The most distinctive feature of this site is a lone tryptophan, the only one in the target, sitting in the loop at its C-terminal end. The target is a CARD domain-containing protein from catfishes (Siluroidei); CARD domains are small helical bundles that commonly bind other proteins. The binder is a 92-residue minibinder. Both the structures and the outcomes below are computed, not measured, so read every effect as likely but unverified.

Target: MESLRKNKVFLIETLSGDASICLQYVQNDNIITKRDYNNLNQPNHTEEKIIINLLDNLTNKGDETCRKFLKLLEKDEFQEIFPQLKKLFTPVSDWRV

Starting binder: SEADIDFFIAQFMMGEVLDMLPGDSDVDYYAYKYYKENRPEFRELFLKVRKENPDKTVEEVFEIVAELMKPKMKEIKEKIKKAREEEKKKNQ

Predicted starting complex, target first:
């Protein structure tokens, strides 16, 4: 719940690289419905706006939906598309700066 | 890496706005917008602090940078408040 919003700036930046692929994975994992996918996938919205609306949708659906989304963020195949997501699961002590 | 610096900046800035307004899509959008606008300056600040403190851990450098970013964050939070108020007036 809070972990989605506290990460919102990072998630918007990271997932906006390909909002369409993100929506496809979220739908395929049954985190959102086909109707949700169609409502979120607005061709007149920027990628950032699409991701913002997705995160708001997930938050509004409740804790179970948010947990499913967080599990998707951990999947290797999803992180191959969005490699920066690894930062969410990496302790600061392991960062190379 | 620059990605680690950017992640720190994103997380710090979003954390600063979490208590401003209830979970509001407009607040979060403006937080993202101002993150993008200010990221170069905050990245330069991080690099300066790291250069000046070569014996400190990454975590210690981040703590210093977080304190130094706070005055600018107060400015940004005021801008977010004003931008949100102007949007509300437009919709009235």
């Amino acid at each position: 719940m809070e972990s989605l919003r506290k990460n919102k700036v990072f998630l918007i930046e990271t997932l906006s690289g390909d909002a369409s692929i993100c929506l496809q994975y979220v739908q395929n994992d049954n985190i959102i419905t086909k109707r949700d996918y169609n409502n979120l996938n607005q061709p007149n919205h920027t990628e950032e706006k699409i991701i913002i609306n997705l995160l708001d949708n997930l938050t509004n659906k409740g804790d179970e939906t948010c947990r499913k989304f967080l599990k998707l963020l951990e999947k290797d195949e999803f992180q191959e598309i969005f490699p920066q997501l690894k930062k969410l699961f990496t302790p600061v002590s392991d960062w190379r700066v | 890496s620059e990605a680690d610096i950017d992640f720190f900046i994103a997380q710090f800035m979003m954390g600063e706005v979490l208590d401003m307004l209830p979970g509001d899509s407009d607040v979060d959008y403006y937080a993202y917008k101002y993150y993008k606008e200010n990221r170069p300056e905050f990245r330069e600040l991080f690099l300066k602090v790291r250069k000046e403190n070569p014996d400190k851990t990454v975590e210690e450098v981040f703590e210093i940078v977080a304190e130094l970013m706070k005055p600018k964050m107060k400015e940004i939070k005021e801008k977010i408040k004003k931008a949100r108020e102007e949007e509300k007036k437009k919709n009235q």

The tryptophan is the target's W95. With the target's V92 and V97 it forms a greasy patch, met by the binder's F7, F46, V58 and F62. Further along, the target's V9 and I12 offer a second nonpolar surface, ringed by charge: R5, K6 and K8 on one side, E13, E48 and D56 on the other. The binder's helices 1 and 2 cover this second region. In what follows, "the parent" is the best design so far, and every mutant is built from it and compared with it.

Mutant 1: Y32L

Y32 is in the binder's helix 2. Its ring lies against the target's V9, I12, E13 and E48, and it hydrogen-bonds to E48. The replacement is leucine.

The change is predicted to be severely damaging, and the parent stays. The model no longer places the leucine reliably against the target. Leucine is nonpolar but smaller, and it cannot hydrogen-bond to E48, which probably contributes.

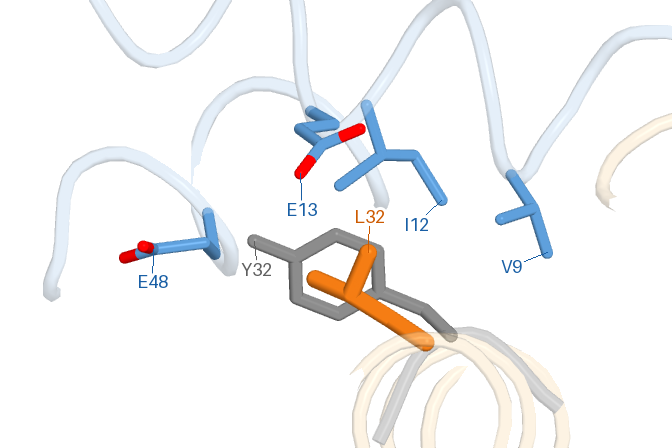
Y32L in the binder, with the target's V9, I12, E13 and E48; the old side chain is gray, the new one orange and the target's residues blue. Here and below, any dashes link polar atoms that lie close in one sampled model; some don't hold up in repeat predictions, and the text doesn't count them.

Mutant 2: S25P

S25 is in the binder's helix 2, where it hydrogen-bonds to the target's D56. The replacement is proline.

The calculation disfavors it, plainly though not drastically, and the parent is kept. P25 still rests against D56, but its side chain has no hydroxyl and the hydrogen bond is gone. The neighboring D28 also loses its packing against the target's R5. The lost polar contact is a likely reason.

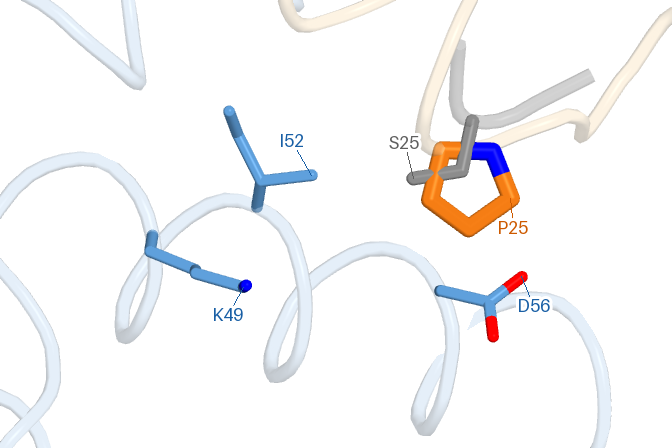
S25P in the binder, with the target's K49, I52 and D56.

Mutant 3: A3L/D4N

Both positions are in the binder's helix 1. A3 only grazes the target's Q84 and K87. D4 does more: it lies against K87, W95 and V97, forms a salt bridge with K87 and hydrogen-bonds to the backbone of R96.

The pair is predicted to be damaging, and the parent remains. L3 makes fuller contact with Q84 and K87, while N4 keeps only K87 and W95. Asparagine has no charge to pair with K87, which may outweigh the added leucine contact, but the two replacements are not separated here.

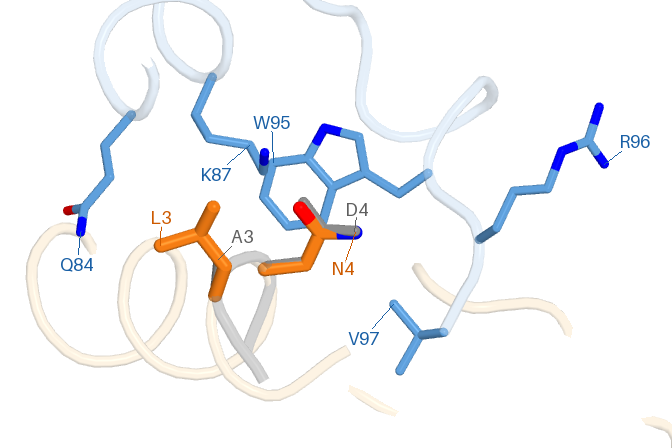
A3L and D4N in the binder, with the target's Q84, K87, W95, R96 and V97.

Mutant 4: L18I/G23D

L18, in the binder's helix 1, packs against the target's R5 and K6, and its backbone hydrogen-bonds to R5. G23, in the loop that follows, just brushes R5.

Together the replacements are predicted to be advantageous, and this mutant becomes the new parent. I18 still packs on R5 and K6, though its backbone hydrogen bond is no longer seen; the backbone of the binder's P22 now makes one to R5 instead. D23 packs on R5 and forms a salt bridge with it. An acid facing a basic patch is a sensible explanation, but the share owed to I18 is unknown.

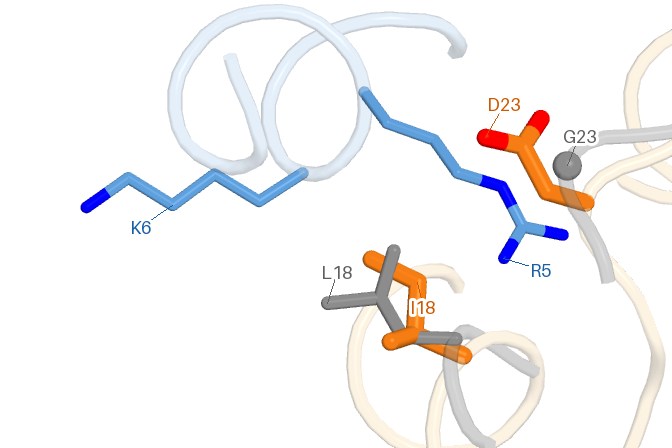
L18I and G23D in the binder, with the target's R5 and K6.

Mutant 5: S25H/D28Y

Both residues are in the binder's helix 2. S25 hydrogen-bonds to the target's D56, and D28 packs on and salt-bridges with R5 and K8. Histidine and tyrosine take their places.

The calculation strongly disfavors this pair, so the parent stands. Neither new side chain has a dependable position at the interface. Tyrosine brings no negative charge for R5 and K8, a plausible part of the loss, although histidine's role cannot be told apart from it.

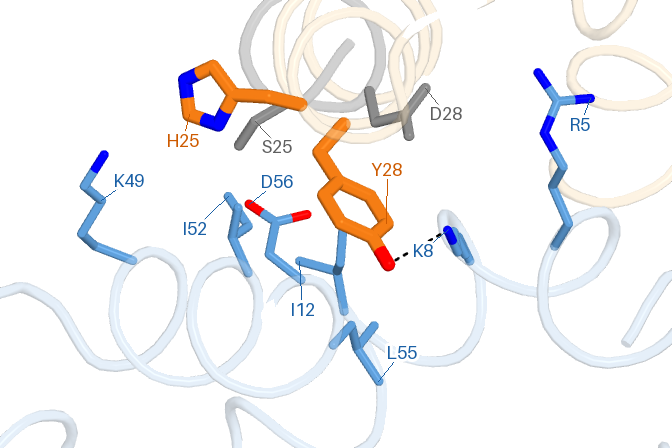
S25H and D28Y in the binder, with the target's R5, K8, I12, K49, I52, L55 and D56.

Mutant 6: M14D

M14 is in the binder's helix 1, with its flexible nonpolar side chain against the target's R5, K6 and V9. The replacement is aspartate.

It is predicted to be damaging, and the parent is unchanged. This is instructive, because D14 looks busy: it touches K6, N7, K8 and V9 and hydrogen-bonds to the backbone of K8 and V9. Elsewhere, hydrogen bonds from P22 to R5 and from S25 to D56 disappear, as does the D28 salt bridge with R5. Placing a charge beside nonpolar V9 may be costly, but the contacts alone do not settle the matter.

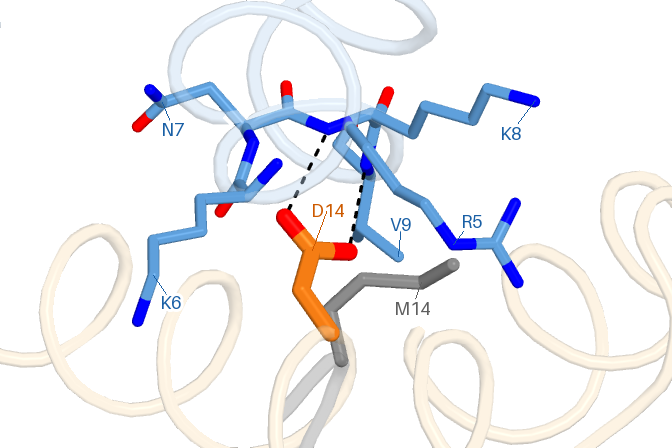
M14D in the binder, with the target's R5, K6, N7, K8 and V9.

Mutant 7: A3S/M14W

The binder's A3 again starts with only a glancing contact to the target's Q84 and K87, and M14 with its packing on R5, K6 and V9. This time serine and tryptophan are the replacements.

The double mutant is disfavored by the calculation, and the parent carries on. S3 gains a hydrogen bond to K87. W14 packs on K6, K8 and V9 and hydrogen-bonds to the backbone of R5. Yet I18 loses its packing on K6, and the hydrogen bonds of P22 and S25 vanish again. Tryptophan's bulk may disturb its neighbors, though serine is not excluded as a cause.

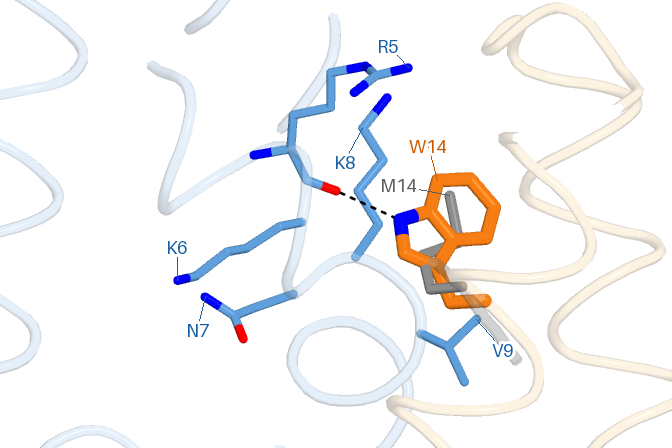
M14W in the binder, with the target's R5, K6, N7, K8 and V9.

Mutant 8: I18F/Y35F

I18, in the binder's helix 1, packs on the target's R5 and K6. Y35, in helix 2, packs on V9 and E13 and hydrogen-bonds to E13. Both become phenylalanine.

The result is predicted to be highly damaging, and the parent is retained. F35 keeps V9 but loses E13 altogether, as expected for a ring without a hydroxyl. F18 keeps R5 and loses K6. The missing polar contact to E13 is one likely factor; the larger residue at 18 may be another.

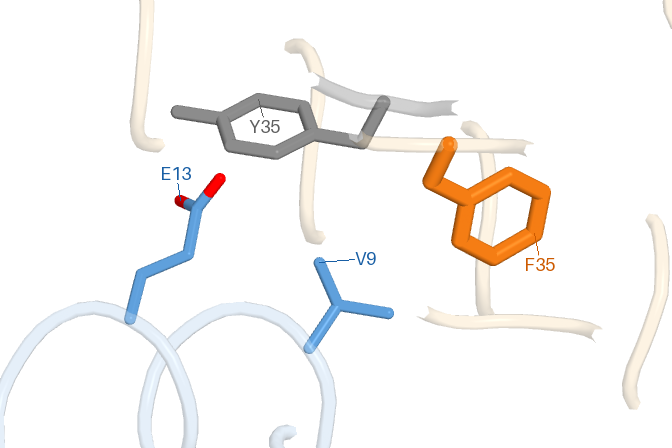
Y35F in the binder, with the target's V9 and E13.

Mutant 9: A31D/F46L

A31, in the binder's helix 2, lightly touches the target's V9. F46, at the far end of the same helix, packs on V97. The replacements are aspartate and leucine.

The calculation comes down heavily against them, leaving the parent in place. The model gives neither residue a trustworthy contact. Aspartate sets a charge near a valine, and leucine is smaller than phenylalanine; either could hurt, and this mutant cannot say which does.

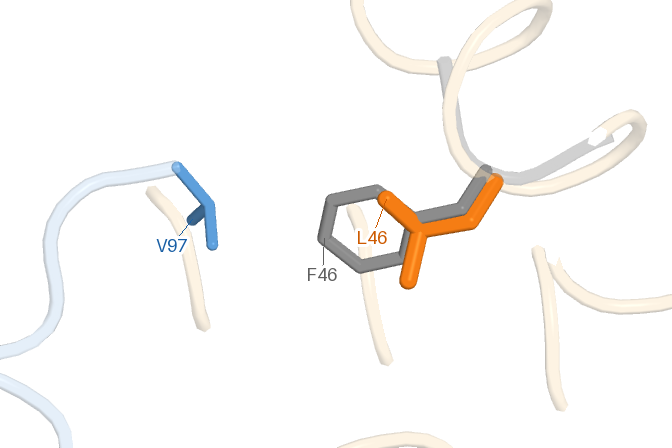
F46L in the binder, laid onto the earlier design's pose, with the target's V97.

Mutant 10: A31V

Position 31 in the binder's helix 2 returns, now alone. Its alanine has the same light contact with the target's V9, and the replacement is valine.

It is favored by the calculation, and the mutant becomes the parent. V31 packs properly on V9, a nonpolar side chain filling space against another. The surroundings shift as well: the backbones of I18 and L21 hydrogen-bond to R5, and D23 now salt-bridges with K8 as well as R5. In exchange, S25 loses its hydrogen bond to D56, D28 its salt bridge with R5, and Y32 its packing on V9.

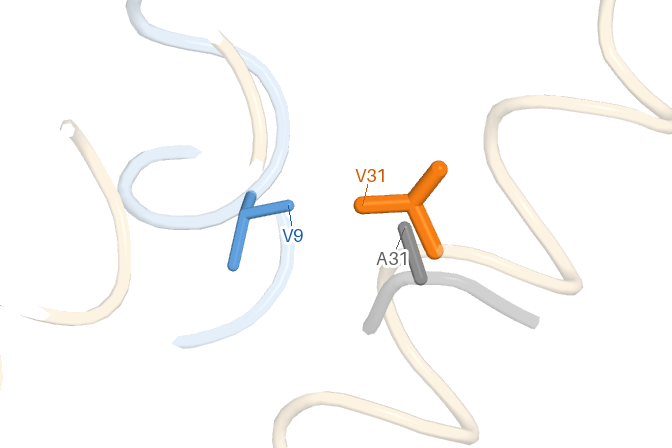
A31V in the binder, with the target's V9.

Mutant 11: D4E/I18W

The binder's D4 still packs on the target's K87, W95 and V97, salt-bridges with K87 and hydrogen-bonds to the backbone of R96. I18 packs on R5 and K6, with its backbone hydrogen-bonded to R5. Glutamate and tryptophan replace them.

The pair is predicted to be strongly damaging, and the parent holds. E4 keeps the hydrogen bond to the backbone of R96 but not the salt bridge. W18 keeps its old contacts and adds E2, while the binder's Q11 loses its packing on N7. More contact at 18 does not bring a better prediction; tryptophan's size may be the problem, but E4 is not cleared.

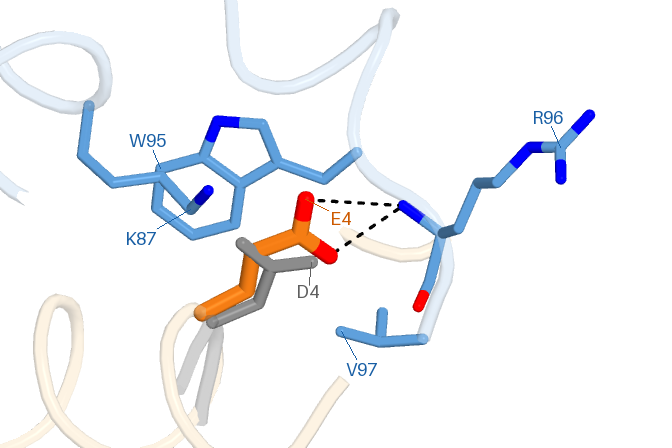
D4E in the binder, with the target's K87, W95, R96 and V97.

Mutant 12: P22A

P22 is in the loop between the binder's helices 1 and 2, and its backbone hydrogen-bonds to the target's R5. The replacement is alanine.

On its own, this is predicted to be severely damaging, so the parent stays. A22 has no steady contact with the target. Around it, M14, L21 and D23 all lose contacts with R5, and D28 comes close to D56, a like charge. Alanine is smaller and lacks proline's rigid ring, so the loop may hold its shape less well.

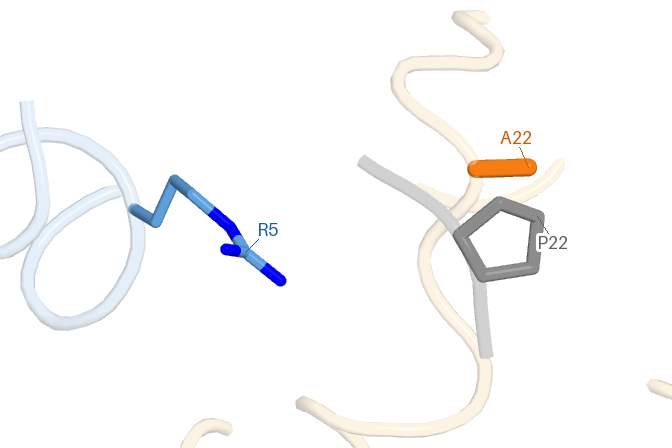
P22A in the binder, with the target's R5.

Mutant 13: I5L/A10I

Both residues are in the binder's helix 1. I5 packs on the target's V97, and A10 on V9 and F10. The replacements are leucine and isoleucine.

The calculation rejects the pair by a wide margin, and the parent is kept. L5 hardly reaches V97, while I10 still packs on V9 and F10. Q11 loses its packing on N7, and M14 its packing on R5. All of these side chains are nonpolar, so shape and size are the likelier issue, with no way to apportion blame.

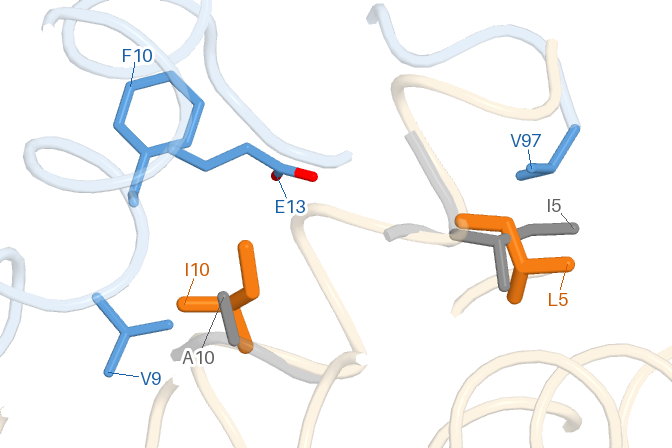
I5L and A10I in the binder, with the target's V9, F10, E13 and V97.

Mutant 14: D4Y/L21Y

D4 has the same contacts with the target's K87, W95, R96 and V97 as before. L21, in the binder's loop, hydrogen-bonds to R5 through its backbone. Both become tyrosine.

The change is predicted to be tolerated, with essentially no difference, so it is not carried forward. Y4 gives up the salt bridge but packs on K87, T90, W95 and V97. Y21 keeps its backbone hydrogen bond. D23 loses its salt bridges with R5 and K8, while D28 regains one with R5. Aromatic packing may make up for the lost charge at position 4.

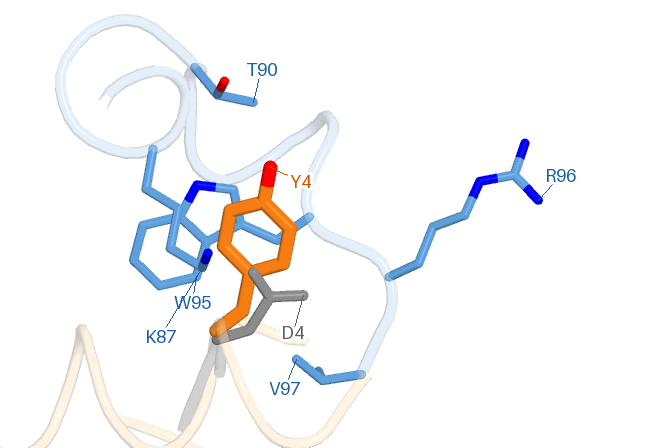
D4Y in the binder, with the target's K87, T90, W95, R96 and V97.

Mutant 15: D28E

D28, in the binder's helix 2, packs on the target's K8 and forms a salt bridge with it. The replacement, glutamate, has the same charge on a longer side chain.

It is predicted to be very damaging, and the parent remains. E28 keeps both contacts with K8, so the salt bridge is not what is lost. The longer side chain, however, brings its negative charge close to the target's D56, and repulsion there is a reasonable explanation.

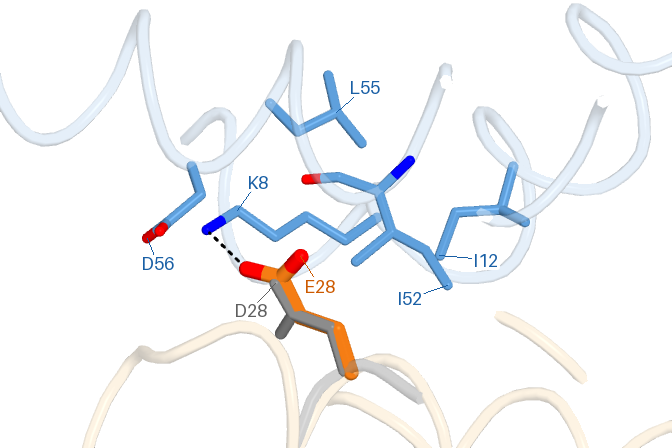
D28E in the binder, with the target's K8, I12, I52, L55 and D56.

Mutant 16: D23E

D23, in the binder's loop, packs on the target's R5 and salt-bridges with both R5 and K8. Glutamate is again the replacement.

The calculation disfavors it, less sharply than the previous mutant, and the parent stands. E23 keeps its packing on R5 and its salt bridge with K8 but loses the one with R5. D28 picks up a salt bridge with R5, and S25 a hydrogen bond to D56, without rescuing the prediction. The extra length seems to suit this spot less well.

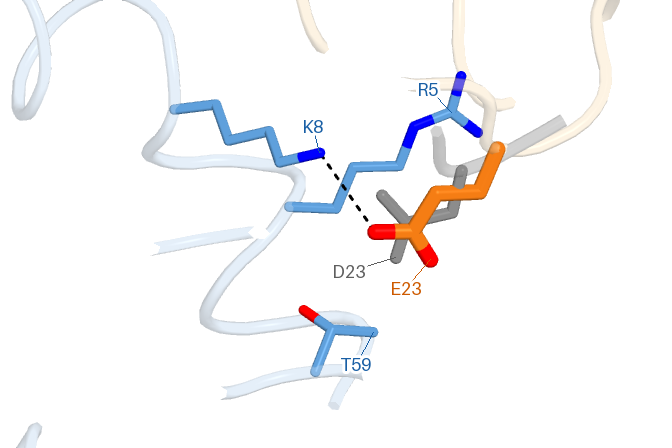
D23E in the binder, with the target's R5, K8 and T59.

Mutant 17: D4A/S25P

D4 has its full set of contacts with the target's K87, W95, R96 and V97. S25, since the A31V change, merely packs on D56 without a hydrogen bond. Alanine and proline replace them.

Together they are predicted to be advantageous, and this mutant becomes the parent. A4 touches only W95, so the salt bridge and hydrogen bond at position 4 are evidently dispensable. P25 packs on D56 as serine did, and D28 gains packing on I52. S25P was disfavored earlier, when serine still had a hydrogen bond to lose; that may explain the difference, though D4A could equally carry the gain.

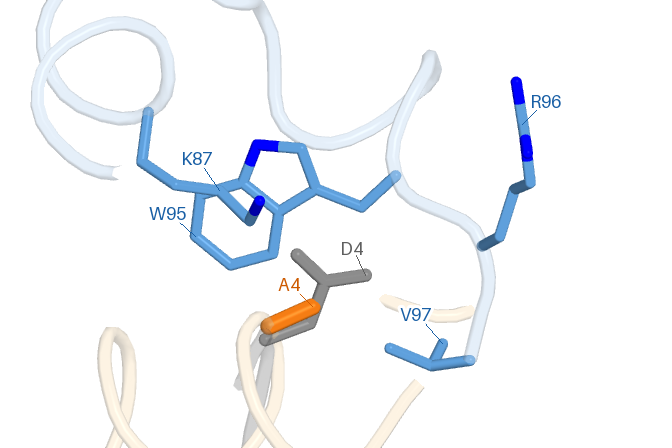
D4A in the binder, with the target's K87, W95, R96 and V97.

Mutant 18: P22E/Y35E

P22's backbone hydrogen-bonds to the target's R5 from the binder's loop. Y35, in helix 2, packs on V9 and E13 and hydrogen-bonds to E13. Both become glutamate.

The pair is predicted to be severely damaging, and the parent is unchanged. Neither glutamate settles into a believable contact. At position 35, a negative charge would face the target's own E13, so repulsion is likely, while the loss of proline may add to the harm.

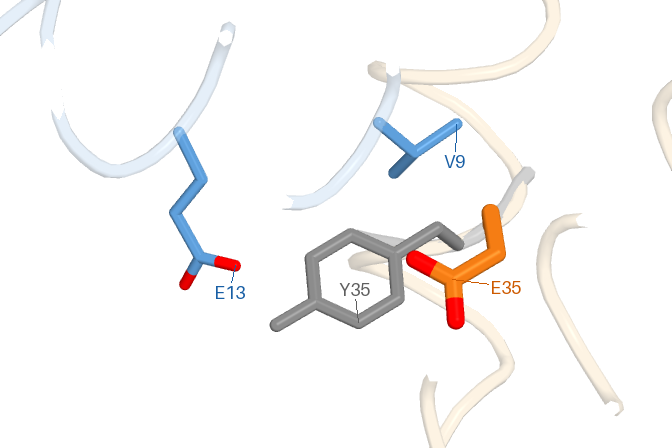
Y35E in the binder, with the target's V9 and E13.

The best design

The overall best is the D4A/S25P mutant, which carries D4A, L18I, G23D, S25P and A31V relative to the start. It is predicted to be far better than the starting design, with a confidently modelled interface.

Final binder: SEAAIDFFIAQFMMGEVIDMLPDDPDVDYYVYKYYKENRPEFRELFLKVRKENPDKTVEEVFEIVAELMKPKMKEIKEKIKKAREEEKKKNQ

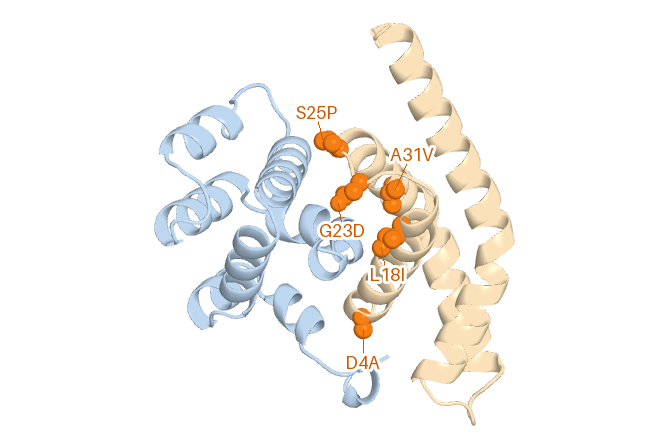
The whole final complex, with the target in pale blue, the binder in pale orange and the side chains that differ from the start as orange spheres.

What this target wants from a binder

The predictions favor nonpolar, often aromatic side chains around the target's W95, V92 and V97. In the final model the binder's F7, F46, V58 and F62 fill this role. F46 was tested only alongside A31D, so its importance is suspected rather than shown. Position 4, beside W95, is forgiving: alanine and tyrosine both appeared in mutants that held level or improved, so a charge there is not required.

Against the target's V9, the predictions favor a modest nonpolar residue at 31, where valine alone helped. At 14, methionine did better than aspartate alone, or than tryptophan paired with A3S. Position 18 suits isoleucine; both larger aromatics came in strongly disfavored pairs.

Next to R5 and K8, short acids are preferred. Aspartate at 23 and 28 outperformed glutamate in single replacements, and at 28 the nearby D56 leaves little room for a longer acid. P22 should stay, since alanine alone was costly.

Facing E13 and E48, the predictions favor tyrosine at 32 and 35, which pairs a ring with a hydroxyl. Leucine at 32 was harmful by itself, and phenylalanine and glutamate at 35 both came in strongly disfavored pairs. What to avoid, then, is negative charge near E13 or D56, bulk at 14 or 18, and the assumption that more contacts mean a better predicted binder.